Target, the Myxococcota UPF0235 protein AKJ09_03430: MKLVEKDGAVRIEVHAKPRAKKSRIVGIRGDAVEVSLAAPPVDGAANEELVRTLAKVLDVAKRQIQFVRGEGSRTKLLSVTGLSADEIALKLTRATES

Starting binder, an antibody Fv: VH: EVQLQESGAELMKPGASVKISCKATGYISSHSRLEWIKQRPGHSLEWIGEISLDGDIIYYNEKVKGKVTFTADASSNTAYMQLSSLTSEDSAVYYCARLYGRHSYWGQGTTLTVSS VL: DIELTQSPATLSVTPGDSVSLSCRASQSVEFGVHWYQQKSHESPRLLIKYVSSSLSGIPSRFSGSGSGTDFTLSINSVETEDFGVYFCQQVYKIPPTFGGGTKLDIK

Folding the sequences together gives this model.
Amino acid sequence: MKLVEKDGAVRIEVHAKPRAKKSRIVGIRGDAVEVSLAAPPVDGAANEELVRTLAKVLDVAKRQIQFVRGEGSRTKLLSVTGLSADEIALKLTRATES
Amino acid sequence: EVQLQESGAELMKPGASVKISCKATGYISSHSRLEWIKQRPGHSLEWIGEISLDGDIIYYNEKVKGKVTFTADASSNTAYMQLSSLTSEDSAVYYCARLYGRHSYWGQGTTLTVSS
Amino acid sequence: DIELTQSPATLSVTPGDSVSLSCRASQSVEFGVHWYQQKSHESPRLLIKYVSSSLSGIPSRFSGSGSGTDFTLSINSVETEDFGVYFCQQVYKIPPTFGGGTKLDIK
Repeated sequence: MKLVEKDGAVRIEVHAKPRAKKSRIVGIRGDAVEVSLAAPPVDGAANEELVRTLAKVLDVAKRQIQFVRGEGSRTKLLSVTGLSADEIALKLTRATES
Repeated sequence: EVQLQESGAELMKPGASVKISCKATGYISSHSRLEWIKQRPGHSLEWIGEISLDGDIIYYNEKVKGKVTFTADASSNTAYMQLSSLTSEDSAVYYCARLYGRHSYWGQGTTLTVSS
Repeated sequence: DIELTQSPATLSVTPGDSVSLSCRASQSVEFGVHWYQQKSHESPRLLIKYVSSSLSGIPSRFSGSGSGTDFTLSINSVETEDFGVYFCQQVYKIPPTFGGGTKLDIK
């Protein structure tokens, strides 16, 4: 998992898997975090569910999570404000163990 | 800024049940998490668990399974902790806390006394 | 559960002294250690997250260091308001566990 601190935020590469039965952090695959989403991949529903899922796991407000690249792609780059890279890494890793 | 207000002190008999509340006000949302911490007199702090205000995330310390039940009411931003089958080992101060970003917010503590 | 051992149990000092409080984990917790202060009759206060990241409003005389199994809270030039009990906590694995505390007393 690669976390990049830039411009007061931490950037996270995410691989999204829509049409799942449950929204959760599935695992860490190389540099990216794999996230399953209980949402169809239409009308931004998957993107909204991704932000909701990450905000919940990271315990931050949805507005603290912004898309940097890949809104229309399965591979996405997101930025998170308000947490350090270490905090994000531990919270994501803990979420994969649950 | 967040403020946490716990319910008041409780004097209970062994075998009873009690429900302690923690109301959050200020910068709080339905997925915000609150933690519960126990402190017996002369003892360290003990993490009991955590709950999100929408009830979707609940973690218990394995040591309290069967003793403690968490619930929450998102409409009032209130978390609840119920302790059942009370014994003298449950006599403690119980804190709710929100640790968020570079801030920590604590309830004032709820003192539970279990005596016959 | 991961056990944290704090030493010394009590540390008696004069204001102006500099002190170090030790916390040792029974297994590696990487950087997953927090430090708390609790003054008499008060709720705990989180001082430092993840070894060395100070919370908002914490005086600069408080600093943390360490990794793996050995961690230190340092207080440069103790002030009278610093007396109380200090706890370390590991947040690496559920359940998060606390050390037994170090009481910082006036000599």

The site has two parts. One runs from target Ala55 to Gln64, where a loop of Asp59, Val60 and Ala61 lies between helical stretches bearing Lys56 and Arg63. The other is mainly a helix presenting Asp86, Glu87, Leu90, Lys91 and Arg94.

Binder residues are marked heavy-chain or light-chain and numbered sequentially along each chain. Each mutant is made from, and compared with, the best design so far, called the baseline. All structures and binding outcomes here are computed predictions, not measurements.

## Mutant 1

Problem: If I introduce heavy-chain S29Y in CDR-H1, does predicted binding go down?

Solution: No, it goes up sharply. The starting design has no reliable placement on the target. Tyrosine lies against target Asp59, Val60 and Ala61, hydrogen-bonding to the Asp59 side chain and the backbone of Asp59 and Val60. Its greater reach probably gives the binder a foothold on this loop. This mutant becomes the baseline.

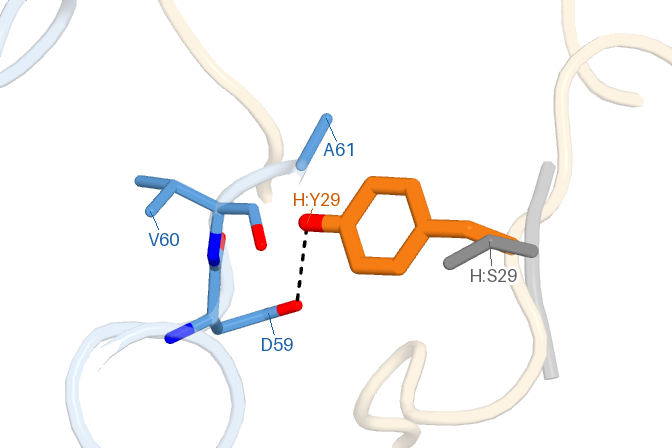
Heavy-chain S29Y, with the old side chain gray, the new one orange, and target Asp59, Val60 and Ala61 blue. Throughout, dashed lines are the polar contacts of just the one model drawn; the text counts only contacts that most of the models share.

## Mutant 2

Problem: Is heavy-chain Y59D, in CDR-H2, a predicted improvement over the baseline?

Solution: No, it is a step backward. Tyrosine rests against Ser98 at the target's C-terminus, whereas the shorter aspartate finds no lasting partner. The lost packing may explain the decline, and tyrosine stays.

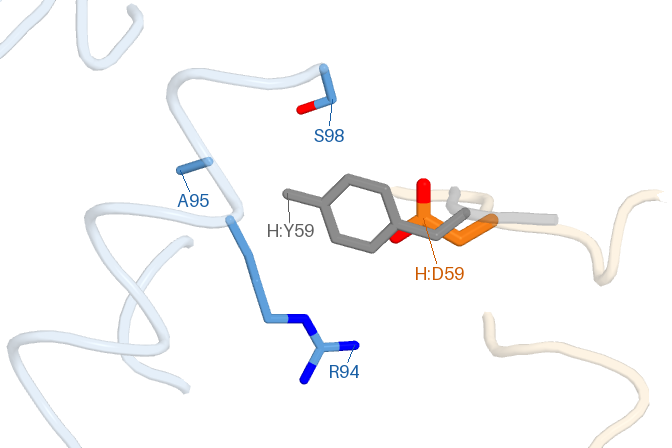
Heavy-chain Y59D with target Arg94, Ala95 and Ser98.

## Mutant 3

Problem: Does heavy-chain I57E, in CDR-H2, make the modelled association less stable?

Solution: Yes, far less stable. Isoleucine packs against target Lys56, and with glutamate the binder can no longer be placed reliably. An acid beside a lysine looks attractive, but it removes a nonpolar surface and adds negative charge near heavy-chain Asp54 and Asp56. Either could be responsible. Isoleucine stays.

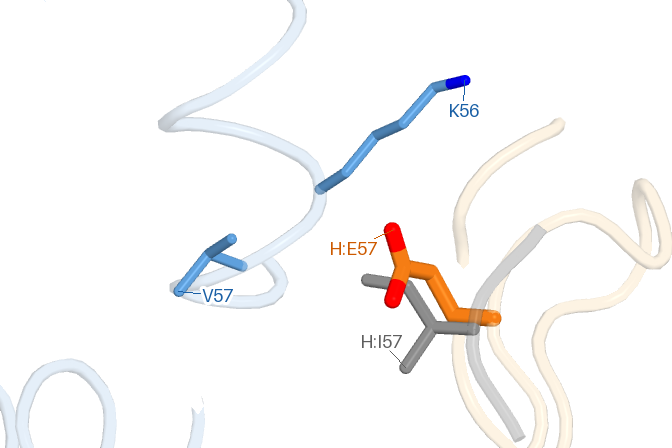
Heavy-chain I57E, laid onto the earlier design's pose, with target Lys56 and Val57.

## Mutant 4

Problem: If I introduce light-chain Y50F in CDR-L2, does predicted binding drop?

Solution: No, it rises. Tyrosine contacts target Glu87 and Leu90, and phenylalanine keeps both while adding Asp86. The hydroxyl makes no hydrogen bond to the target, so removing it plausibly lets the ring settle against the helix without burying an unpaired polar group. The change joins the baseline.

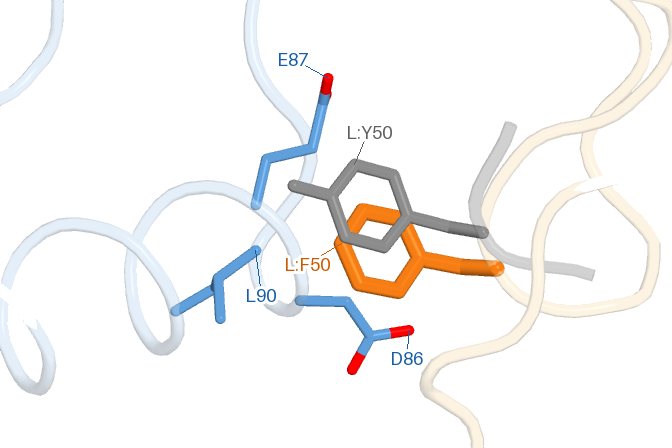
Light-chain Y50F with target Asp86, Glu87 and Leu90.

## Mutant 5

Problem: Is heavy-chain S32W, in CDR-H1, expected to improve on the baseline?

Solution: No, it is a large step backward. Serine only grazes target Asp59, and with tryptophan no dependable binding arrangement emerges. The large ring may crowd the interface or distort CDR-H1, since light contact need not mean spare room. Serine stays.

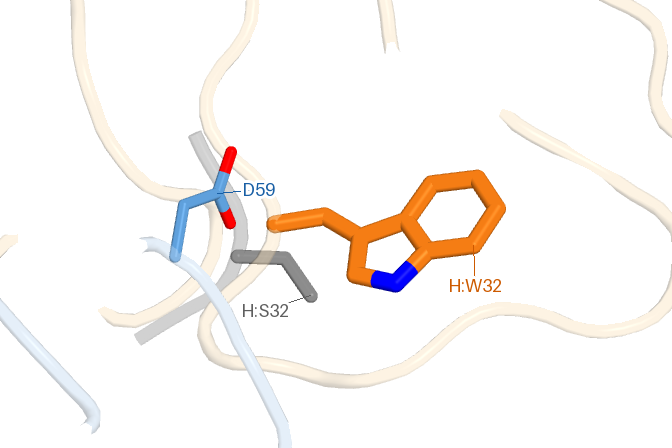
Heavy-chain S32W with target Asp59.

## Mutant 6

Problem: Does heavy-chain Y100T, in CDR-H3, make the computed association less stable?

Solution: No, it becomes more stable. Tyrosine hydrogen-bonds to target Gln64, while threonine instead sits against target Asp59 and hydrogen-bonds to it. The backbone of heavy-chain Gly101 also gains a hydrogen bond to target Glu87. A small, neutral, polar side chain seems to let this loop engage both parts of the site. The change is carried forward.

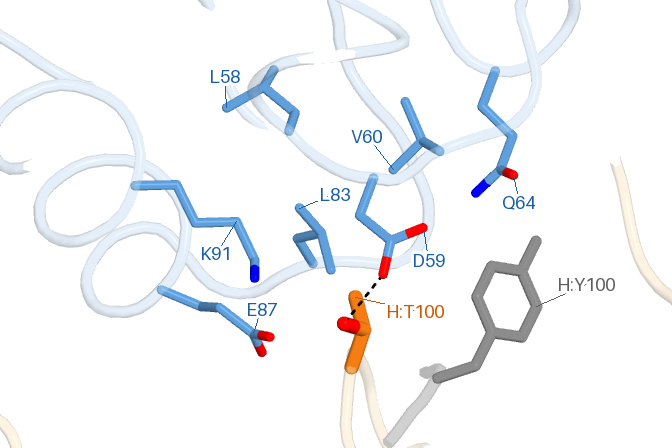
Heavy-chain Y100T with target residues including Asp59, Gln64 and Glu87.

## Mutant 7

Problem: If I introduce light-chain I94F in CDR-L3, does predicted binding go down?

Solution: No, it holds steady. Both side chains lean on target Arg94. Heavy-chain Glu50 gains a salt bridge to that arginine and heavy-chain Thr100 a hydrogen bond to target Lys91, but the light-chain Val91 backbone loses its hydrogen bond to target Arg94. These shifts may offset one another. The baseline is unchanged.

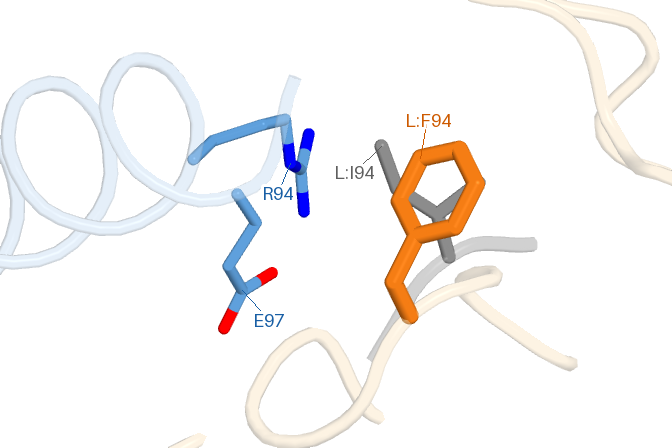
Light-chain I94F with target Arg94 and Glu97.

## Mutant 8

Problem: Is light-chain I94V a predicted improvement over the baseline?

Solution: No, it is on par. Valine keeps isoleucine's contact with target Arg94, and the salt bridge from heavy-chain Glu50 appears again without evident benefit. Nonpolar side chains of several sizes apparently serve equally well against this arginine. Isoleucine stays.

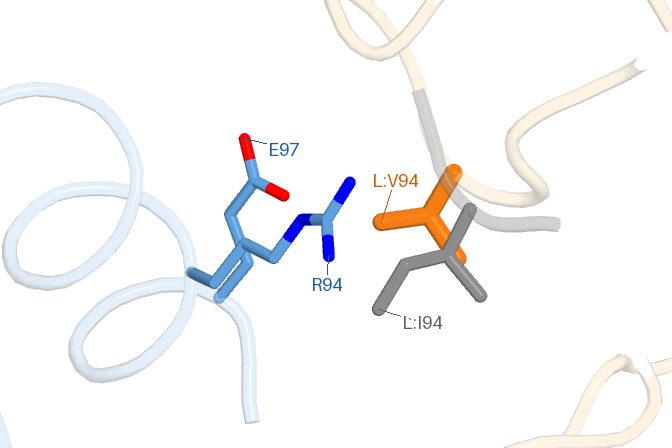
Light-chain I94V with target Arg94 and Glu97.

## Mutant 9

Problem: Does heavy-chain Y29R make the modelled association less stable?

Solution: No, stability is about the same. Like tyrosine, arginine touches target Val60 and Ala61 and hydrogen-bonds to the Asp59 backbone. It gains a salt bridge to Asp59 but gives up the Val60 hydrogen bond. Elsewhere, heavy-chain Glu50 pairs with target Arg94, and heavy-chain Tyr27 stops packing against target Arg63. A long side chain seems able to stand in for the ring, but the baseline keeps tyrosine.

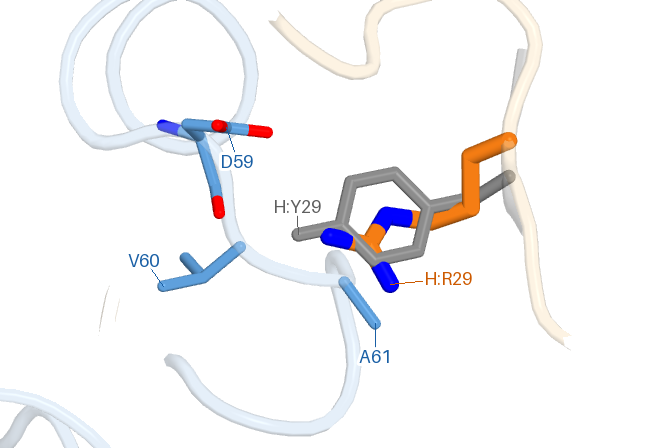
Heavy-chain Y29R with target Asp59, Val60 and Ala61.

## Mutant 10

Problem: If I introduce heavy-chain T100E, does predicted binding go down?

Solution: Yes, it drops. Glutamate loses threonine's hold on target Asp59 and makes no consistent contact of its own. The hydrogen bond from heavy-chain Gly101 to target Glu87 also disappears. Repulsion from these two target acids is a likely cause, and ending the close approach of positive heavy-chain Arg33 to target Lys91 does not compensate. Threonine stays.

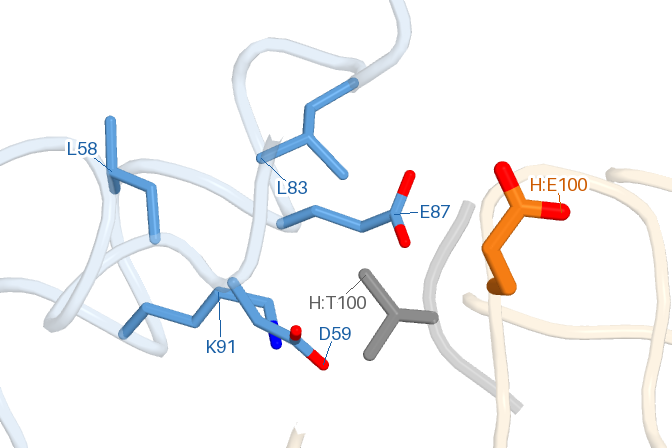
Heavy-chain T100E with target residues including Asp59, Glu87 and Lys91.

## Mutant 11

Problem: Is heavy-chain D56G, in CDR-H2, expected to bind better than the baseline?

Solution: No, it is on par. Aspartate forms a salt bridge with target Lys56, which glycine hardly reaches. The bridge may be dispensable because heavy-chain Asp54 also pairs with that lysine in the baseline. The change is not kept.

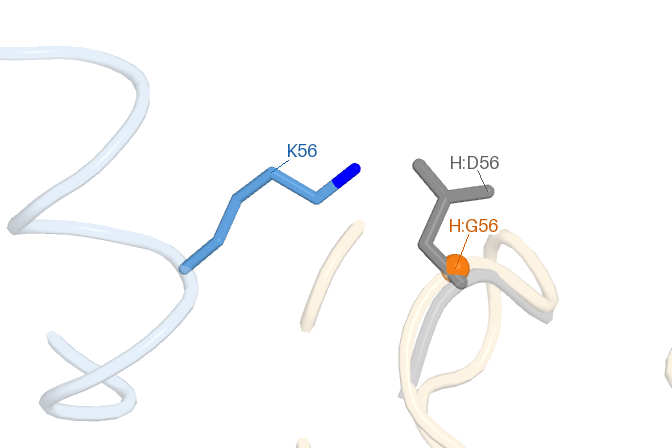
Heavy-chain D56G with target Lys56.

## Mutant 12

Problem: Does heavy-chain E50D, in CDR-H2, destabilize the predicted complex?

Solution: No, stability is much the same. In the baseline, glutamate only brushes target Arg94, and the shorter aspartate has no persistent contact. There is probably little to lose here. Glutamate stays.

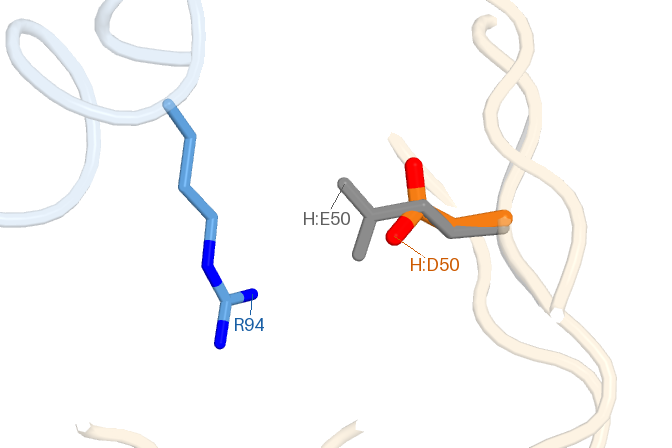
Heavy-chain E50D with target Arg94.

## Mutant 13

Problem: If I introduce heavy-chain Y29W, does computed binding fall?

Solution: No, it holds steady. Tryptophan covers target Asp59, Val60 and Ala61 as tyrosine does, but without the hydrogen bonds. This suggests that covering the loop matters more than bonding to it. Tyrosine remains.

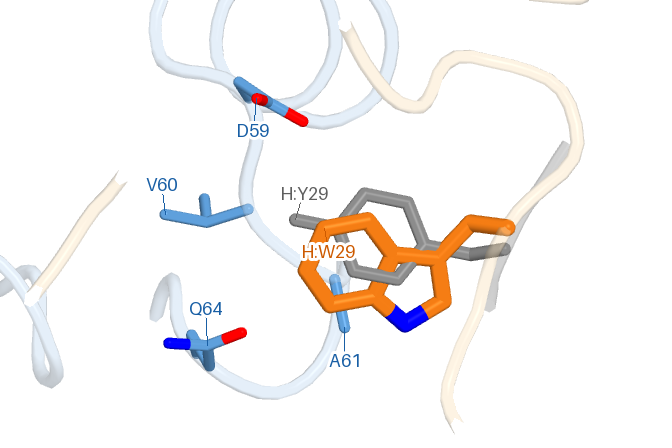
Heavy-chain Y29W with target Asp59, Val60, Ala61 and Gln64.

## Mutant 14

Problem: Is heavy-chain R33W, in CDR-H1, a predicted improvement over the baseline?

Solution: No, the two are comparable. Arginine hydrogen-bonds to the backbone of target Lys56 and Val57 and rests on Asp59, but lies near the like charge of Lys91. Tryptophan loses the Val57 bond and packs against Val57, Asp59 and Lys91. The Lys56 bond persists, as does one from this position's own backbone to Asp59. Added packing and reduced repulsion may balance the loss. Arginine stays.

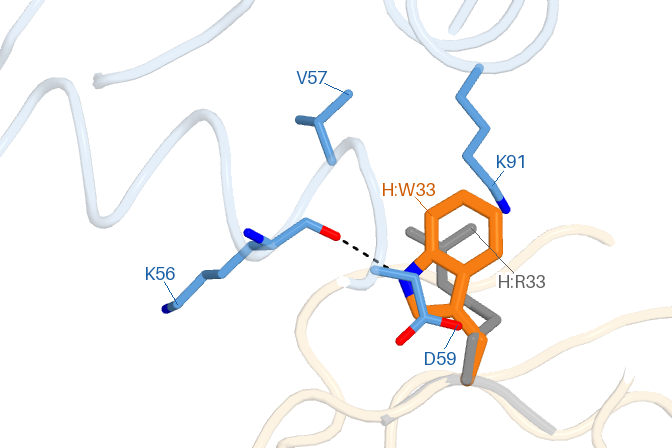
Heavy-chain R33W with target Lys56, Val57, Asp59 and Lys91.

## Mutant 15

Problem: Does heavy-chain Y27Q, in CDR-H1, make the modelled association less stable?

Solution: No, it is about as stable. Tyrosine lies against target Arg63 and hydrogen-bonds to it, while glutamine makes no regular contact. The contacts do not explain why this loss is tolerated. The baseline stands.

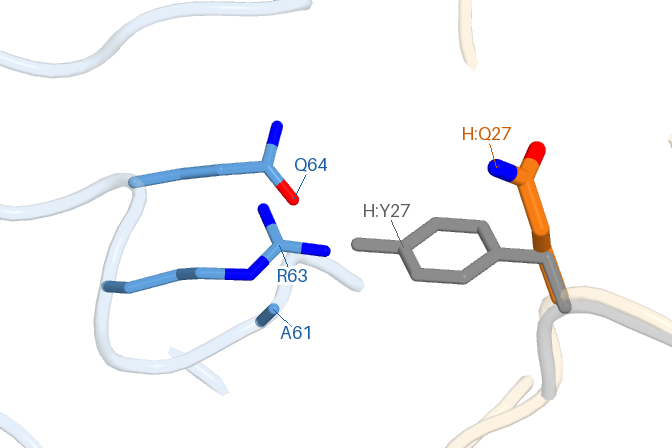
Heavy-chain Y27Q with target Ala61, Arg63 and Gln64.

## Mutant 16

Problem: If I introduce heavy-chain Y29F, does predicted binding go down?

Solution: No, it stays level. Removing the hydroxyl removes tyrosine's hydrogen bonds, but the ring still covers target Asp59, Val60 and Ala61. This again points to packing, although heavy-chain Thr100 gains a hydrogen bond and packing with target Lys91, which could mask a loss. Tyrosine is kept.

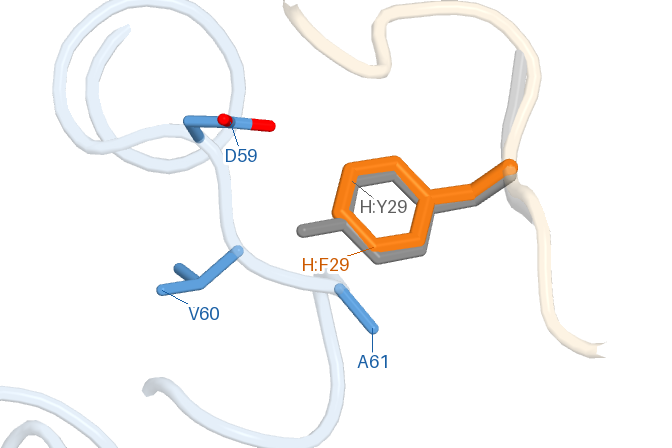
Heavy-chain Y29F with target Asp59, Val60 and Ala61.

## What the predictions favor

The best design carries heavy-chain S29Y/Y100T and light-chain Y50F. It is predicted to bind far better than the start, with a confidently modelled interface.

Its sequence: VH: EVQLQESGAELMKPGASVKISCKATGYIYSHSRLEWIKQRPGHSLEWIGEISLDGDIIYYNEKVKGKVTFTADASSNTAYMQLSSLTSEDSAVYYCARLTGRHSYWGQGTTLTVSS VL: DIELTQSPATLSVTPGDSVSLSCRASQSVEFGVHWYQQKSHESPRLLIKFVSSSLSGIPSRFSGSGSGTDFTLSINSVETEDFGVYFCQQVYKIPPTFGGGTKLDIK

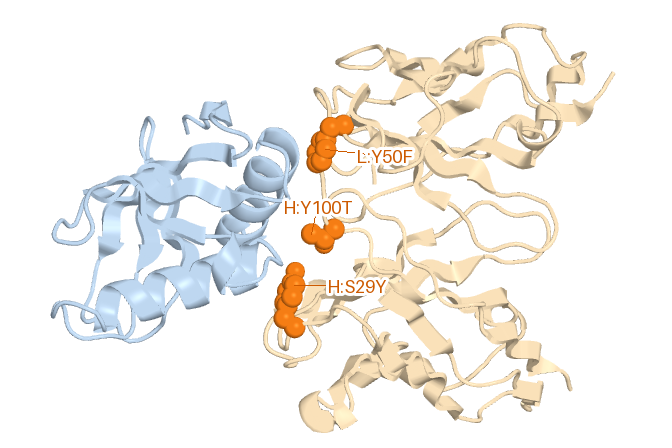
The whole final complex, with the target pale blue, the binder pale orange, and side chains that differ from the start as orange spheres.

The predictions favor a binder that surrounds the target's Asp59 loop. Heavy-chain position 29 appears to need a large side chain, with tyrosine, phenylalanine, tryptophan and arginine performing alike. At heavy-chain position 100, small, neutral threonine does better than tyrosine or glutamate. Heavy-chain Arg98 adds a salt bridge to target Asp59, while heavy-chain His31 and Arg33 hydrogen-bond to the nearby target backbone. Of these three, only Arg33 is varied, and tryptophan can replace it.

On the other part of the site, the predictions favor a plain aromatic ring at light-chain position 50, against target Asp86, Glu87 and Leu90. Target Glu87 also pairs with light-chain Lys49 and the heavy-chain Gly101 backbone. Light-chain position 94 accepts valine, isoleucine or phenylalanine against target Arg94. Individual polar contacts to target Lys56, Arg63 and Arg94 can come or go with little predicted effect.

The changes to avoid are tryptophan in place of the small heavy-chain Ser32, and acids in place of heavy-chain Ile57, Tyr59 or Thr100. Despite this site's many charges, the predictions favor uncharged side chains that fit closely at those positions.